# Substitutions in a minibinder against a bacterial sterol carrier protein

The target was a bacterial sterol carrier protein: MSFRVNNVEHYFNTLGDRFTREGSRGVHATYQFELEGSGTWHINISDGDFELHEGASELPTTTLKMKGEDYIKMVNGDLNGQMAFMTGKLKISGQIPMAMKLKSIFPQAEK

The starting binder was: DLRKKAERFGEEAKRLMEKELRKHGFKNLEVIPSIYEEDGIISVLLEVRHKKTGFAVAAMALAKIPQNIVNRELEFVKEKFPNQ

This is the structural model for those sequences.
Amino acid sequence: MSFRVNNVEHYFNTLGDRFTREGSRGVHATYQFELEGSGTWHINISDGDFELHEGASELPTTTLKMKGEDYIKMVNGDLNGQMAFMTGKLKISGQIPMAMKLKSIFPQAEK
Amino acid sequence: DLRKKAERFGEEAKRLMEKELRKHGFKNLEVIPSIYEEDGIISVLLEVRHKKTGFAVAAMALAKIPQNIVNRELEFVKEKFPNQ
Repeated sequence: MSFRVNNVEHYFNTLGDRFTREGSRGVHATYQFELEGSGTWHINISDGDFELHEGASELPTTTLKMKGEDYIKMVNGDLNGQMAFMTGKLKISGQIPMAMKLKSIFPQAEK
Repeated sequence: DLRKKAERFGEEAKRLMEKELRKHGFKNLEVIPSIYEEDGIISVLLEVRHKKTGFAVAAMALAKIPQNIVNRELEFVKEKFPNQ
């Protein structure tokens, strides 16, 4: 059964429950999340470990930008990530291939 | 098949995006199309990448897309690549 979250803080406070060591193997990157209405966060990934920080990084590897409420729908499985991208709700910049790895590192909830 | 259609669409979208970039004076950007398939959904992604730094934005394909969406994608490009 998939784990659901109520808001952005709840998601980041429970990040460890989604983190996959195998999905993060060999990854050295800073993932930045600019979530309108819910603040900016970044996660440093270092080969099987992560560190969560509030605020923007000086050197993010890749940045995901969307409304906080849409982000919660996406991680809960109520909004498909590809559809969010195609409809302009999700914006991605930086090193795009690294952004594509995020789903393997932090799998989203299944329906 | 759907993947080959998406590849053809991606190459056309690349040409259209390159045309728009030239029209707006961008000189240091390259467009790299890619196909992303997940859960039976095929997406065409255009990576608009700075040739020297490798910094990119992900933009959706422009072919046969309403002008307001074209303008939206261009505004994101302009935001990330000012004065190029």

All structures and effects on binding were predicted computationally, not measured.

## Round 1: Asn68→Arg

Once Asn68→Arg was introduced, the predicted interaction persisted essentially unaltered. Neither side chain, in the binder's second helix, made steady contact with the target. The starting design remained the reference, the best design so far and the basis for the next substitution.

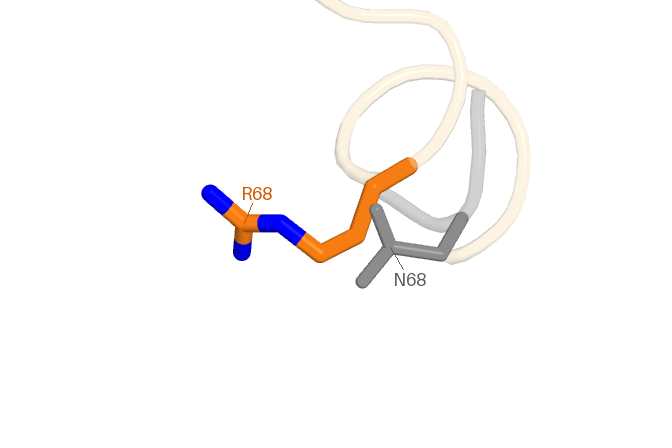
Asn68→Arg, with the old side chain gray and the new orange; target residues, blue in close-ups, are too distant to appear here. Only one of the repeated predictions is pictured each time, with dashes for its possible hydrogen bonds; only those that persist from model to model count as bonds in the text.

## Round 2: Ala56→Thr

Following Ala56→Thr, the target was predicted to be bound far worse than by the reference. In the binder's third strand, Ala56 had formed a backbone-to-backbone hydrogen bond with target Gly94 and packed against target Ile96. The variant could not be placed reliably, perhaps because branched threonine crowded this close backbone pairing.

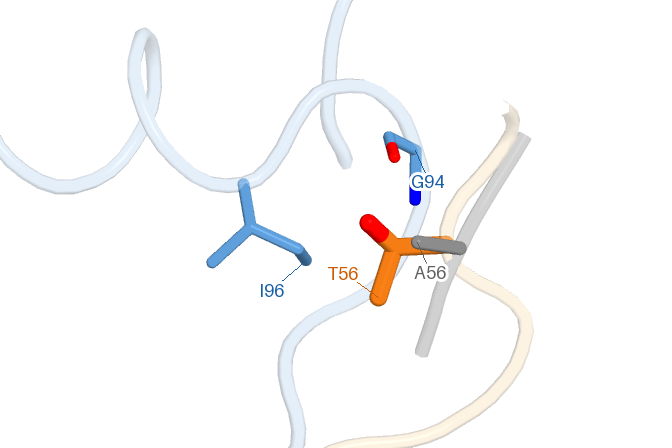
Ala56→Thr superimposed on the reference pose, with target Gly94 and Ile96.

## Round 3: Ala63→Pro

Introduced into a binder loop, Ala63→Pro gave a greatly improved predicted affinity. Neither residue steadily touched the target, but neighboring Leu62 gained packing against target Met86. Proline restricts the backbone and may have held the loop in a favorable shape. This variant became the reference.

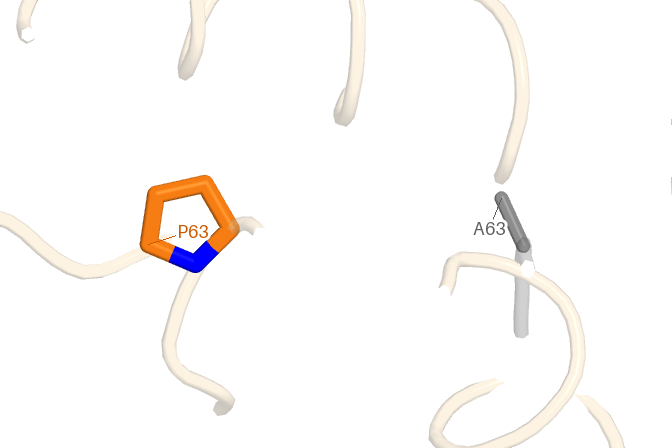
Ala63→Pro, with the earlier binder superimposed on the new pose and no target residue within range.

## Round 4: Glu73→Ala and Phe76→Tyr

Together, Glu73→Ala and Phe76→Tyr made for a better predicted binder. Both lay in the second helix, where position 73 had no steady target contact before or after. Phe76 had packed against target Lys91 and Ile92, whereas tyrosine kept only Lys91. Binder Arg72 gained packing against target Thr87 and binder Glu79 a salt bridge to target Lys91, while binder Ala58 lost its backbone hydrogen bond to target Ile92. The helix may have settled more favorably, though neither substitution could be credited alone. Both were carried forward.

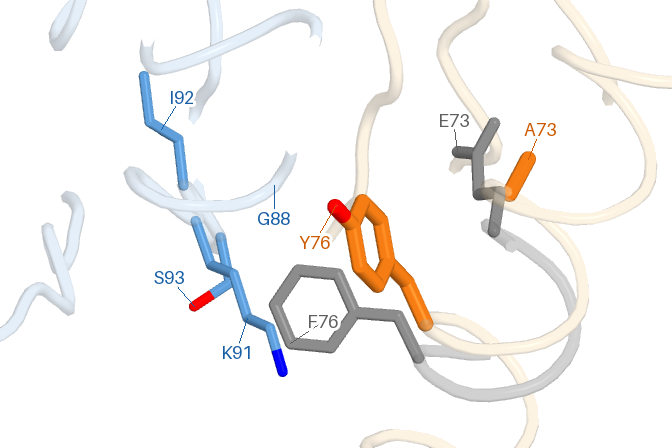
Phe76→Tyr and Glu73→Ala, with target Gly88, Lys91, Ile92 and Ser93.

## Round 5: Ser43→Met

With Ser43→Met in the second strand, the modelled interaction remained about as strong. A hydrogen bond to target Gln82 gave way to packing against Gln82 and Met86. Binder Glu38 gained a hydrogen bond to Gln82, while binder Tyr36 and Leu45 lost packing against target Gln82 and Met100, respectively. Gains and losses apparently balanced, and the reference stood.

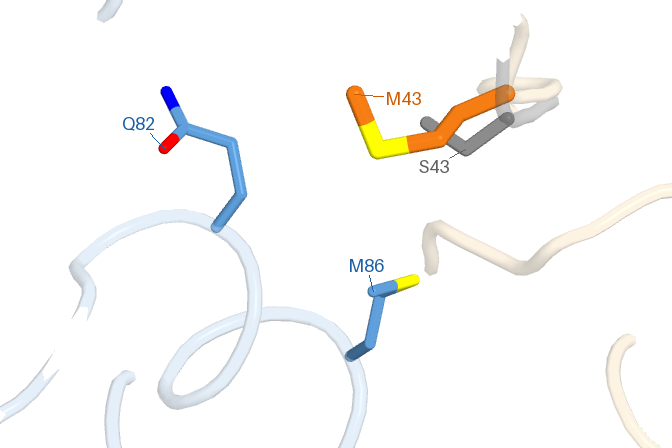
Ser43→Met, with target Gln82 and Met86.

## Round 6: Ala61→Ile and Arg72→Val

After Ala61→Ile and Arg72→Val, predicted binding was far poorer than for the reference. Binder position 61, in the third strand, only grazed target Met86 either way. Valine lost arginine's packing against target Thr87 and its hydrogen bond to that residue's backbone. Binder Glu79 and Lys80 gained contacts with target Lys65 and Ser93, but binder Leu45 and Gly54 lost theirs with target Met100 and Gln95. Either substitution could have been responsible.

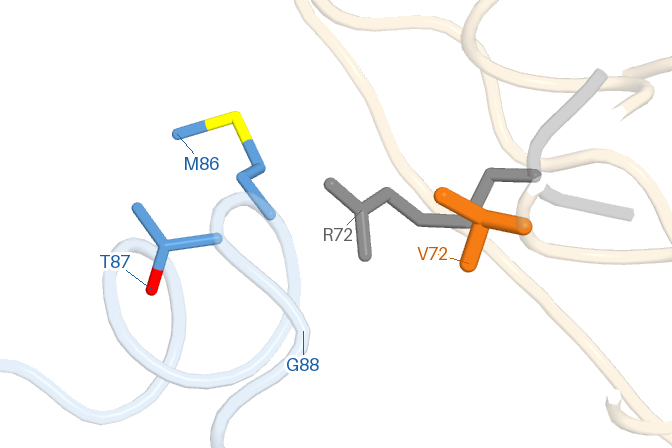
Arg72→Val, with target Met86, Thr87 and Gly88.

## Round 7: Leu45→Arg

Placed in the second strand, Leu45→Arg compromised the predicted affinity. Leucine had rested against target Phe85 and Met100, whereas arginine met only Ile96. A charged side chain probably suited this nonpolar patch poorly.

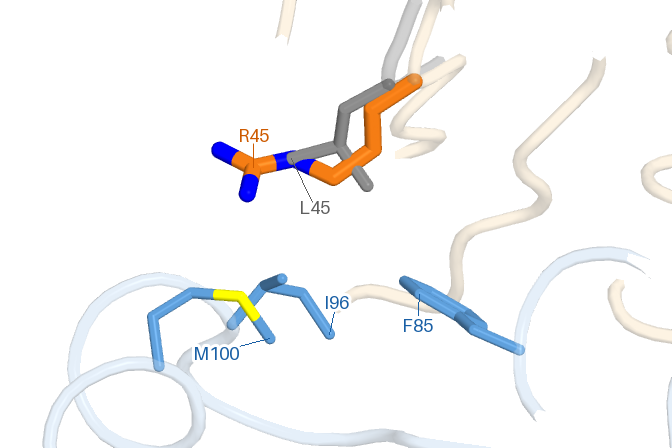
Leu45→Arg, with target Phe85, Ile96 and Met100.

## Round 8: Ala61→Leu

Ala61→Leu made for a much worse predicted binder. Like alanine, leucine scarcely touched target Met86, and binder Leu45 lost contact with target Met100. These contacts explained little, although the result suggested, alongside round 6, that position 61 had little room for bulk.

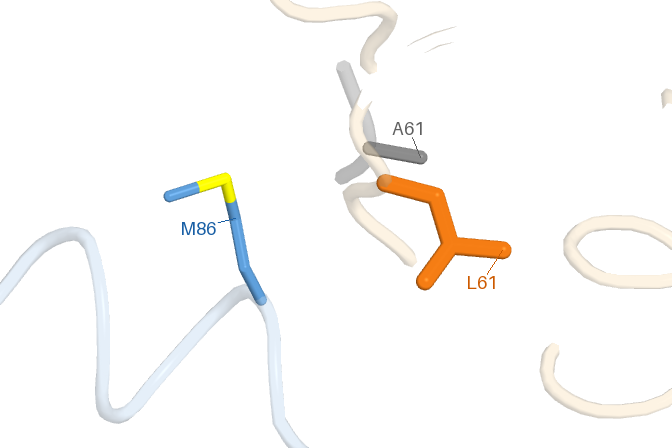
Ala61→Leu, with target Met86.

## Round 9: Lys19→Glu

Once Lys19→Glu reversed a charge in the first helix, the computed interaction held roughly steady. Neither residue engaged the target. Binder Leu45 and Arg72 lost packing against target Met100 and Thr87, suggesting that neither packing contact was essential.

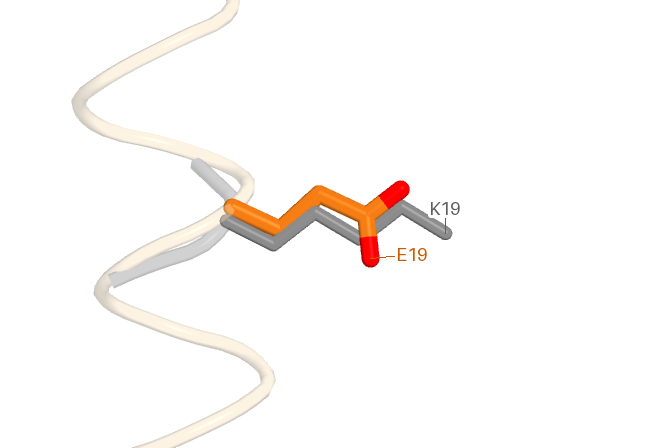
Lys19→Glu, with no target residue near enough to draw.

## Round 10: Leu62→Ile

Following Leu62→Ile, the target was expected to be bound about as well as by the reference. Both loop residues packed against target Met86, whose flexible side chain seemed to accept either hydrophobic shape.

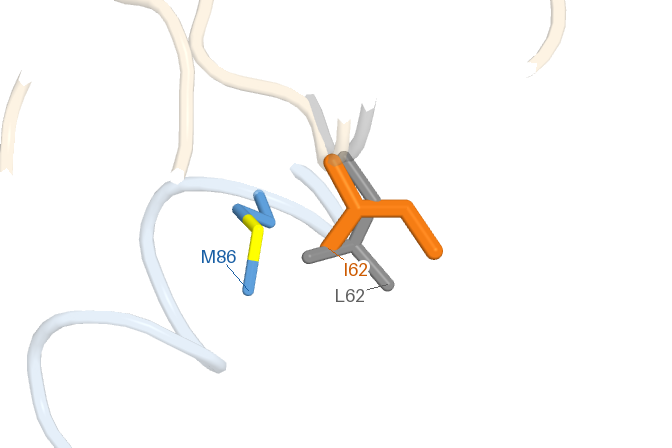
Leu62→Ile, with target Met86.

## Round 11: Phe55→Trp

Introduced into the third strand, Phe55→Trp severely reduced the predicted affinity. Phenylalanine had lain against target Ser93 and Gly94, and no dependable arrangement of the complex emerged with tryptophan. The larger ring may not have fitted beside the paired backbones.

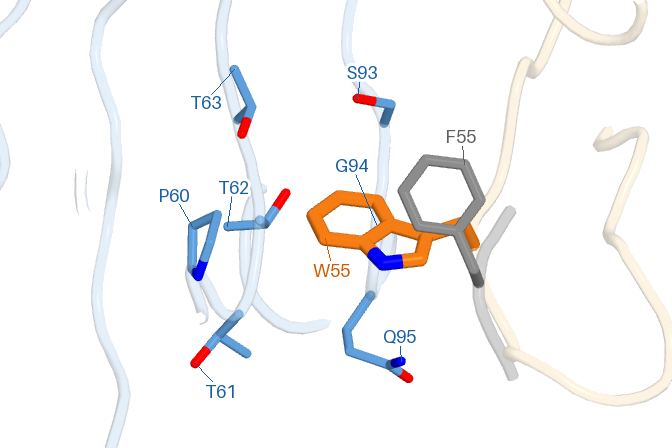
Phe55→Trp superimposed on the reference pose, with target Pro60, Thr61, Thr62, Thr63, Ser93, Gly94 and Gln95.

## Round 12: Leu45→Phe

Against this target, Leu45→Phe made for a far worse predicted binder. The ring kept contact with target Phe85 but exchanged Met100 for Ile96. Binder Ala58 lost its packing against Ile96, and binder Gly54 its backbone hydrogen bond to target Gln95. The rigid ring may have displaced the neighboring strand from the target.

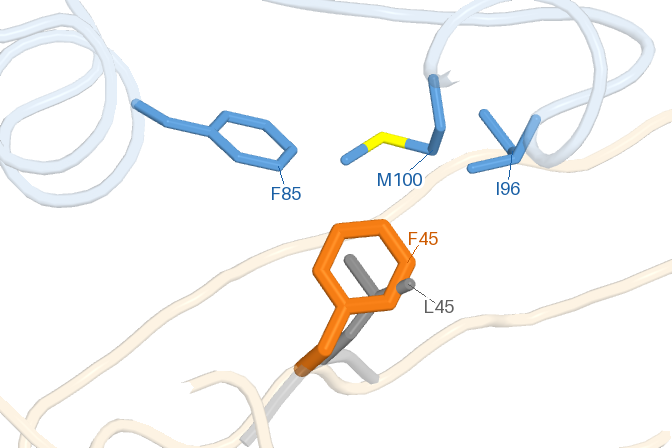
Leu45→Phe, with target Phe85, Ile96 and Met100.

## Round 13: Ser43→Phe and Leu62→Phe

When Ser43→Phe and Leu62→Phe were introduced, the predicted interaction was little changed. Binder Phe43 packed against target Gln82 and Met86, and binder Phe62 kept the Met86 contact. Binder Tyr36 gained a hydrogen bond to Gln82, possibly replacing serine's, while binder Leu45 lost target Met100. This region appeared to tolerate bulk without benefiting from it.

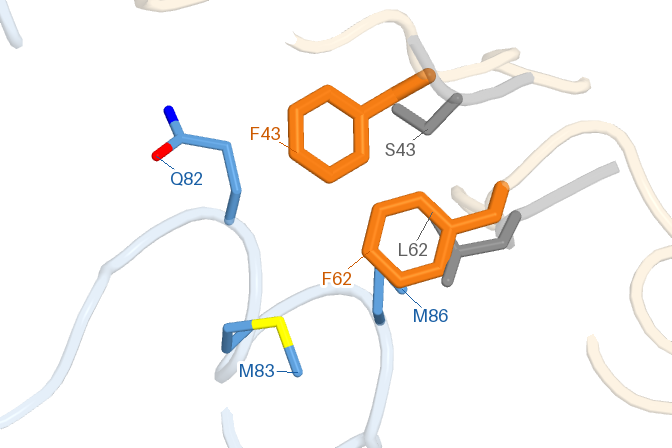
Ser43→Phe and Leu62→Phe, with target Gln82, Met83 and Met86.

## Round 14: Gly54→Tyr

After Gly54→Tyr, modelled binding roughly matched that of the reference. This third-strand position hydrogen-bonded to target Gln95 through its backbone, which tyrosine did too. Binder Leu45 again lost target Met100 without evident cost.

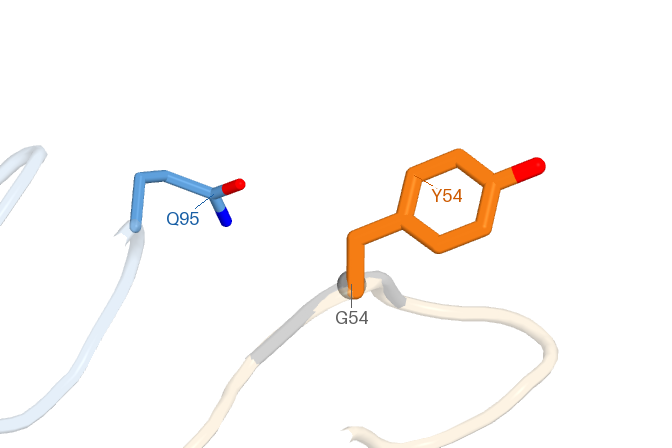
Gly54→Tyr, with target Gln95.

## Round 15: Ala56→Glu and Leu62→Gln

Introduced together, Ala56→Glu and Leu62→Gln gave a much lower predicted affinity. Glutamate retained alanine's contacts with target Gly94 and Ile96, but glutamine only brushed target Met86. Binder Gly54 lost its bond to target Gln95, while binder Glu79 gained a salt bridge to target Lys65. Both substitutions put polar groups beside nonpolar side chains, a plausible penalty that could not be assigned to either alone.

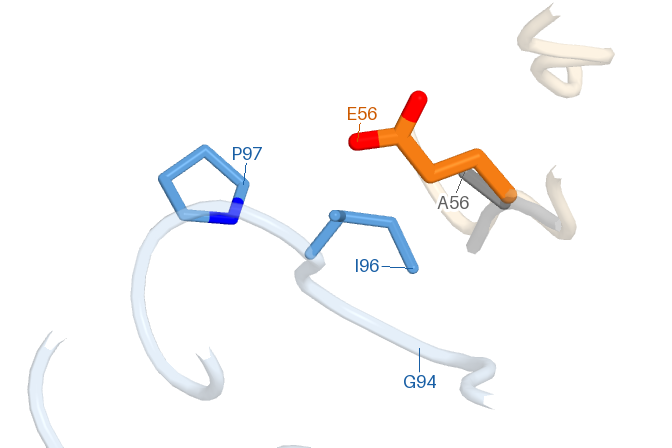
Ala56→Glu, with target Gly94, Ile96 and Pro97.

## Round 16: Leu21→Ile

Leu21→Ile made for an essentially unchanged binder in the predictions. This conservative first-helix exchange involved no steady target contact, and only the packing of binder Leu45 against target Met100 lapsed.

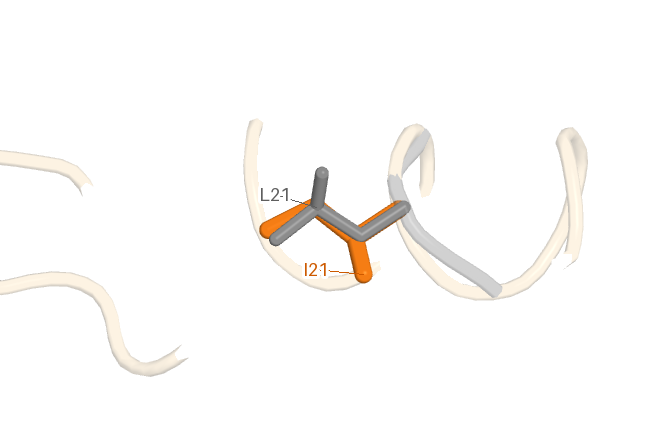
Leu21→Ile, with no target residue within range.

## Round 17: Ile41→Ser and Ser43→Thr

Once Ile41→Ser and Ser43→Thr entered the second strand, the predicted interaction weakened sharply. Ile41 had lightly touched target Gln82, to which Ser43 had hydrogen-bonded, and the variant had no reliable placement. Earlier tolerance at position 43 hinted that losing isoleucine mattered, but threonine's branching could not be excluded.

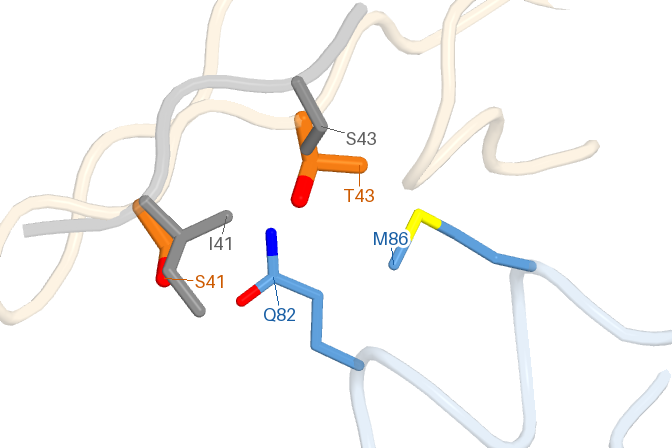
Ser43→Thr and Ile41→Ser superimposed on the reference pose, with target Gln82 and Met86.

## Round 18: Ala58→Met

Following Ala58→Met, the target was predicted to be bound far less well. From the third strand, methionine reached target Phe85 as well as Ile96. However, the backbone hydrogen bond to target Gln95 moved from binder Gly54 to Thr53, and binder Leu45 and Arg72 lost packing against target Met100 and Thr87. The longer side chain may have acted as a wedge.

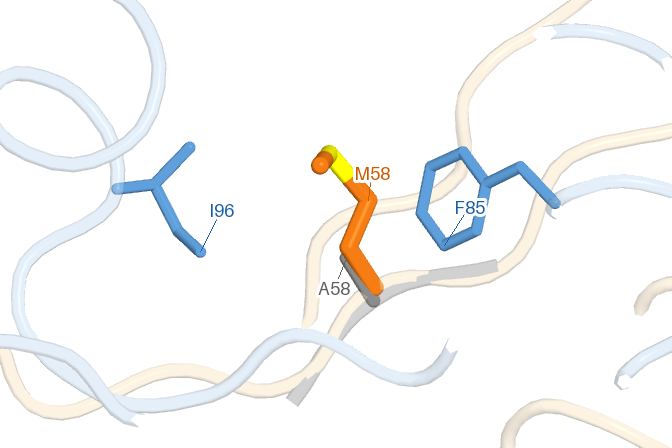
Ala58→Met, with target Phe85 and Ile96.

## Round 19: Leu45→Tyr and Ala58→Leu

Combined in the binder, Leu45→Tyr and Ala58→Leu greatly compromised the computed affinity. The original pair had covered target Phe85, Ile96 and Met100, whereas the variant could not be positioned with confidence. Overcrowding was plausible, since enlarging either position alone had also been unfavorable.

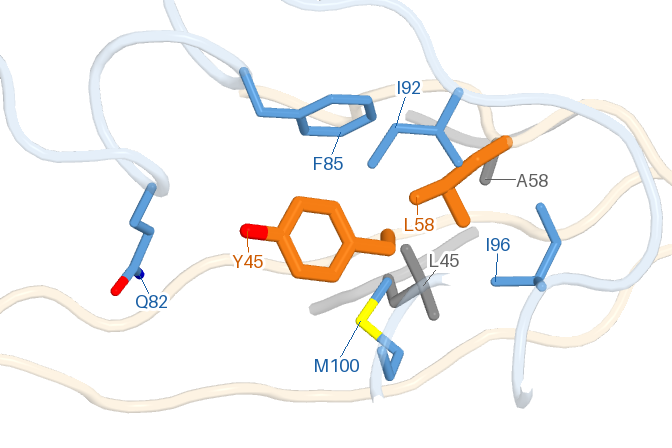
Ala58→Leu and Leu45→Tyr superimposed on the reference pose, with target Gln82, Phe85, Ile92, Ile96 and Met100.

## The final design

The best design was that of round 4, which carried Ala63→Pro, Glu73→Ala and Phe76→Tyr and was predicted to bind far better than the start, through a confidently modelled interface.

Its sequence was: DLRKKAERFGEEAKRLMEKELRKHGFKNLEVIPSIYEEDGIISVLLEVRHKKTGFAVAAMALPKIPQNIVNRALEYVKEKFPNQ

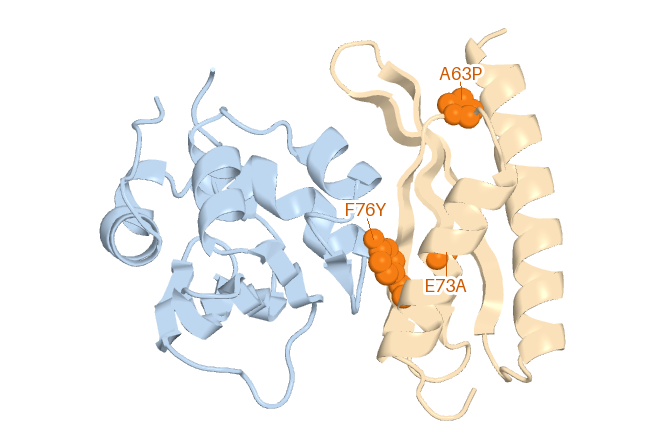
The final complex, with the target pale blue, the binder pale orange and side chains differing from the start as orange spheres.

The predictions favored a binder strand lying close along target Gly94 to Ile96, with backbone hydrogen bonds from binder positions 54 and 56, phenylalanine at 55, and alanine at 56 and 58. Binder Leu45, Met60 and a hydrophobic residue at 62 covered target Phe85 and Met86, apparently helped by proline at 63. Around them, binder Arg72 met target Thr87, binder Tyr76 and Glu79 met target Lys91, and binder Glu38 paired with target Lys103.

Binder positions 43, 54 and 62 accepted aromatic side chains without predicted gain. The predictions disfavored extra bulk at 45, 55, 56, 58 and 61, charge at 45 and, on the weaker evidence of paired substitutions, polar residues at 41 and 62.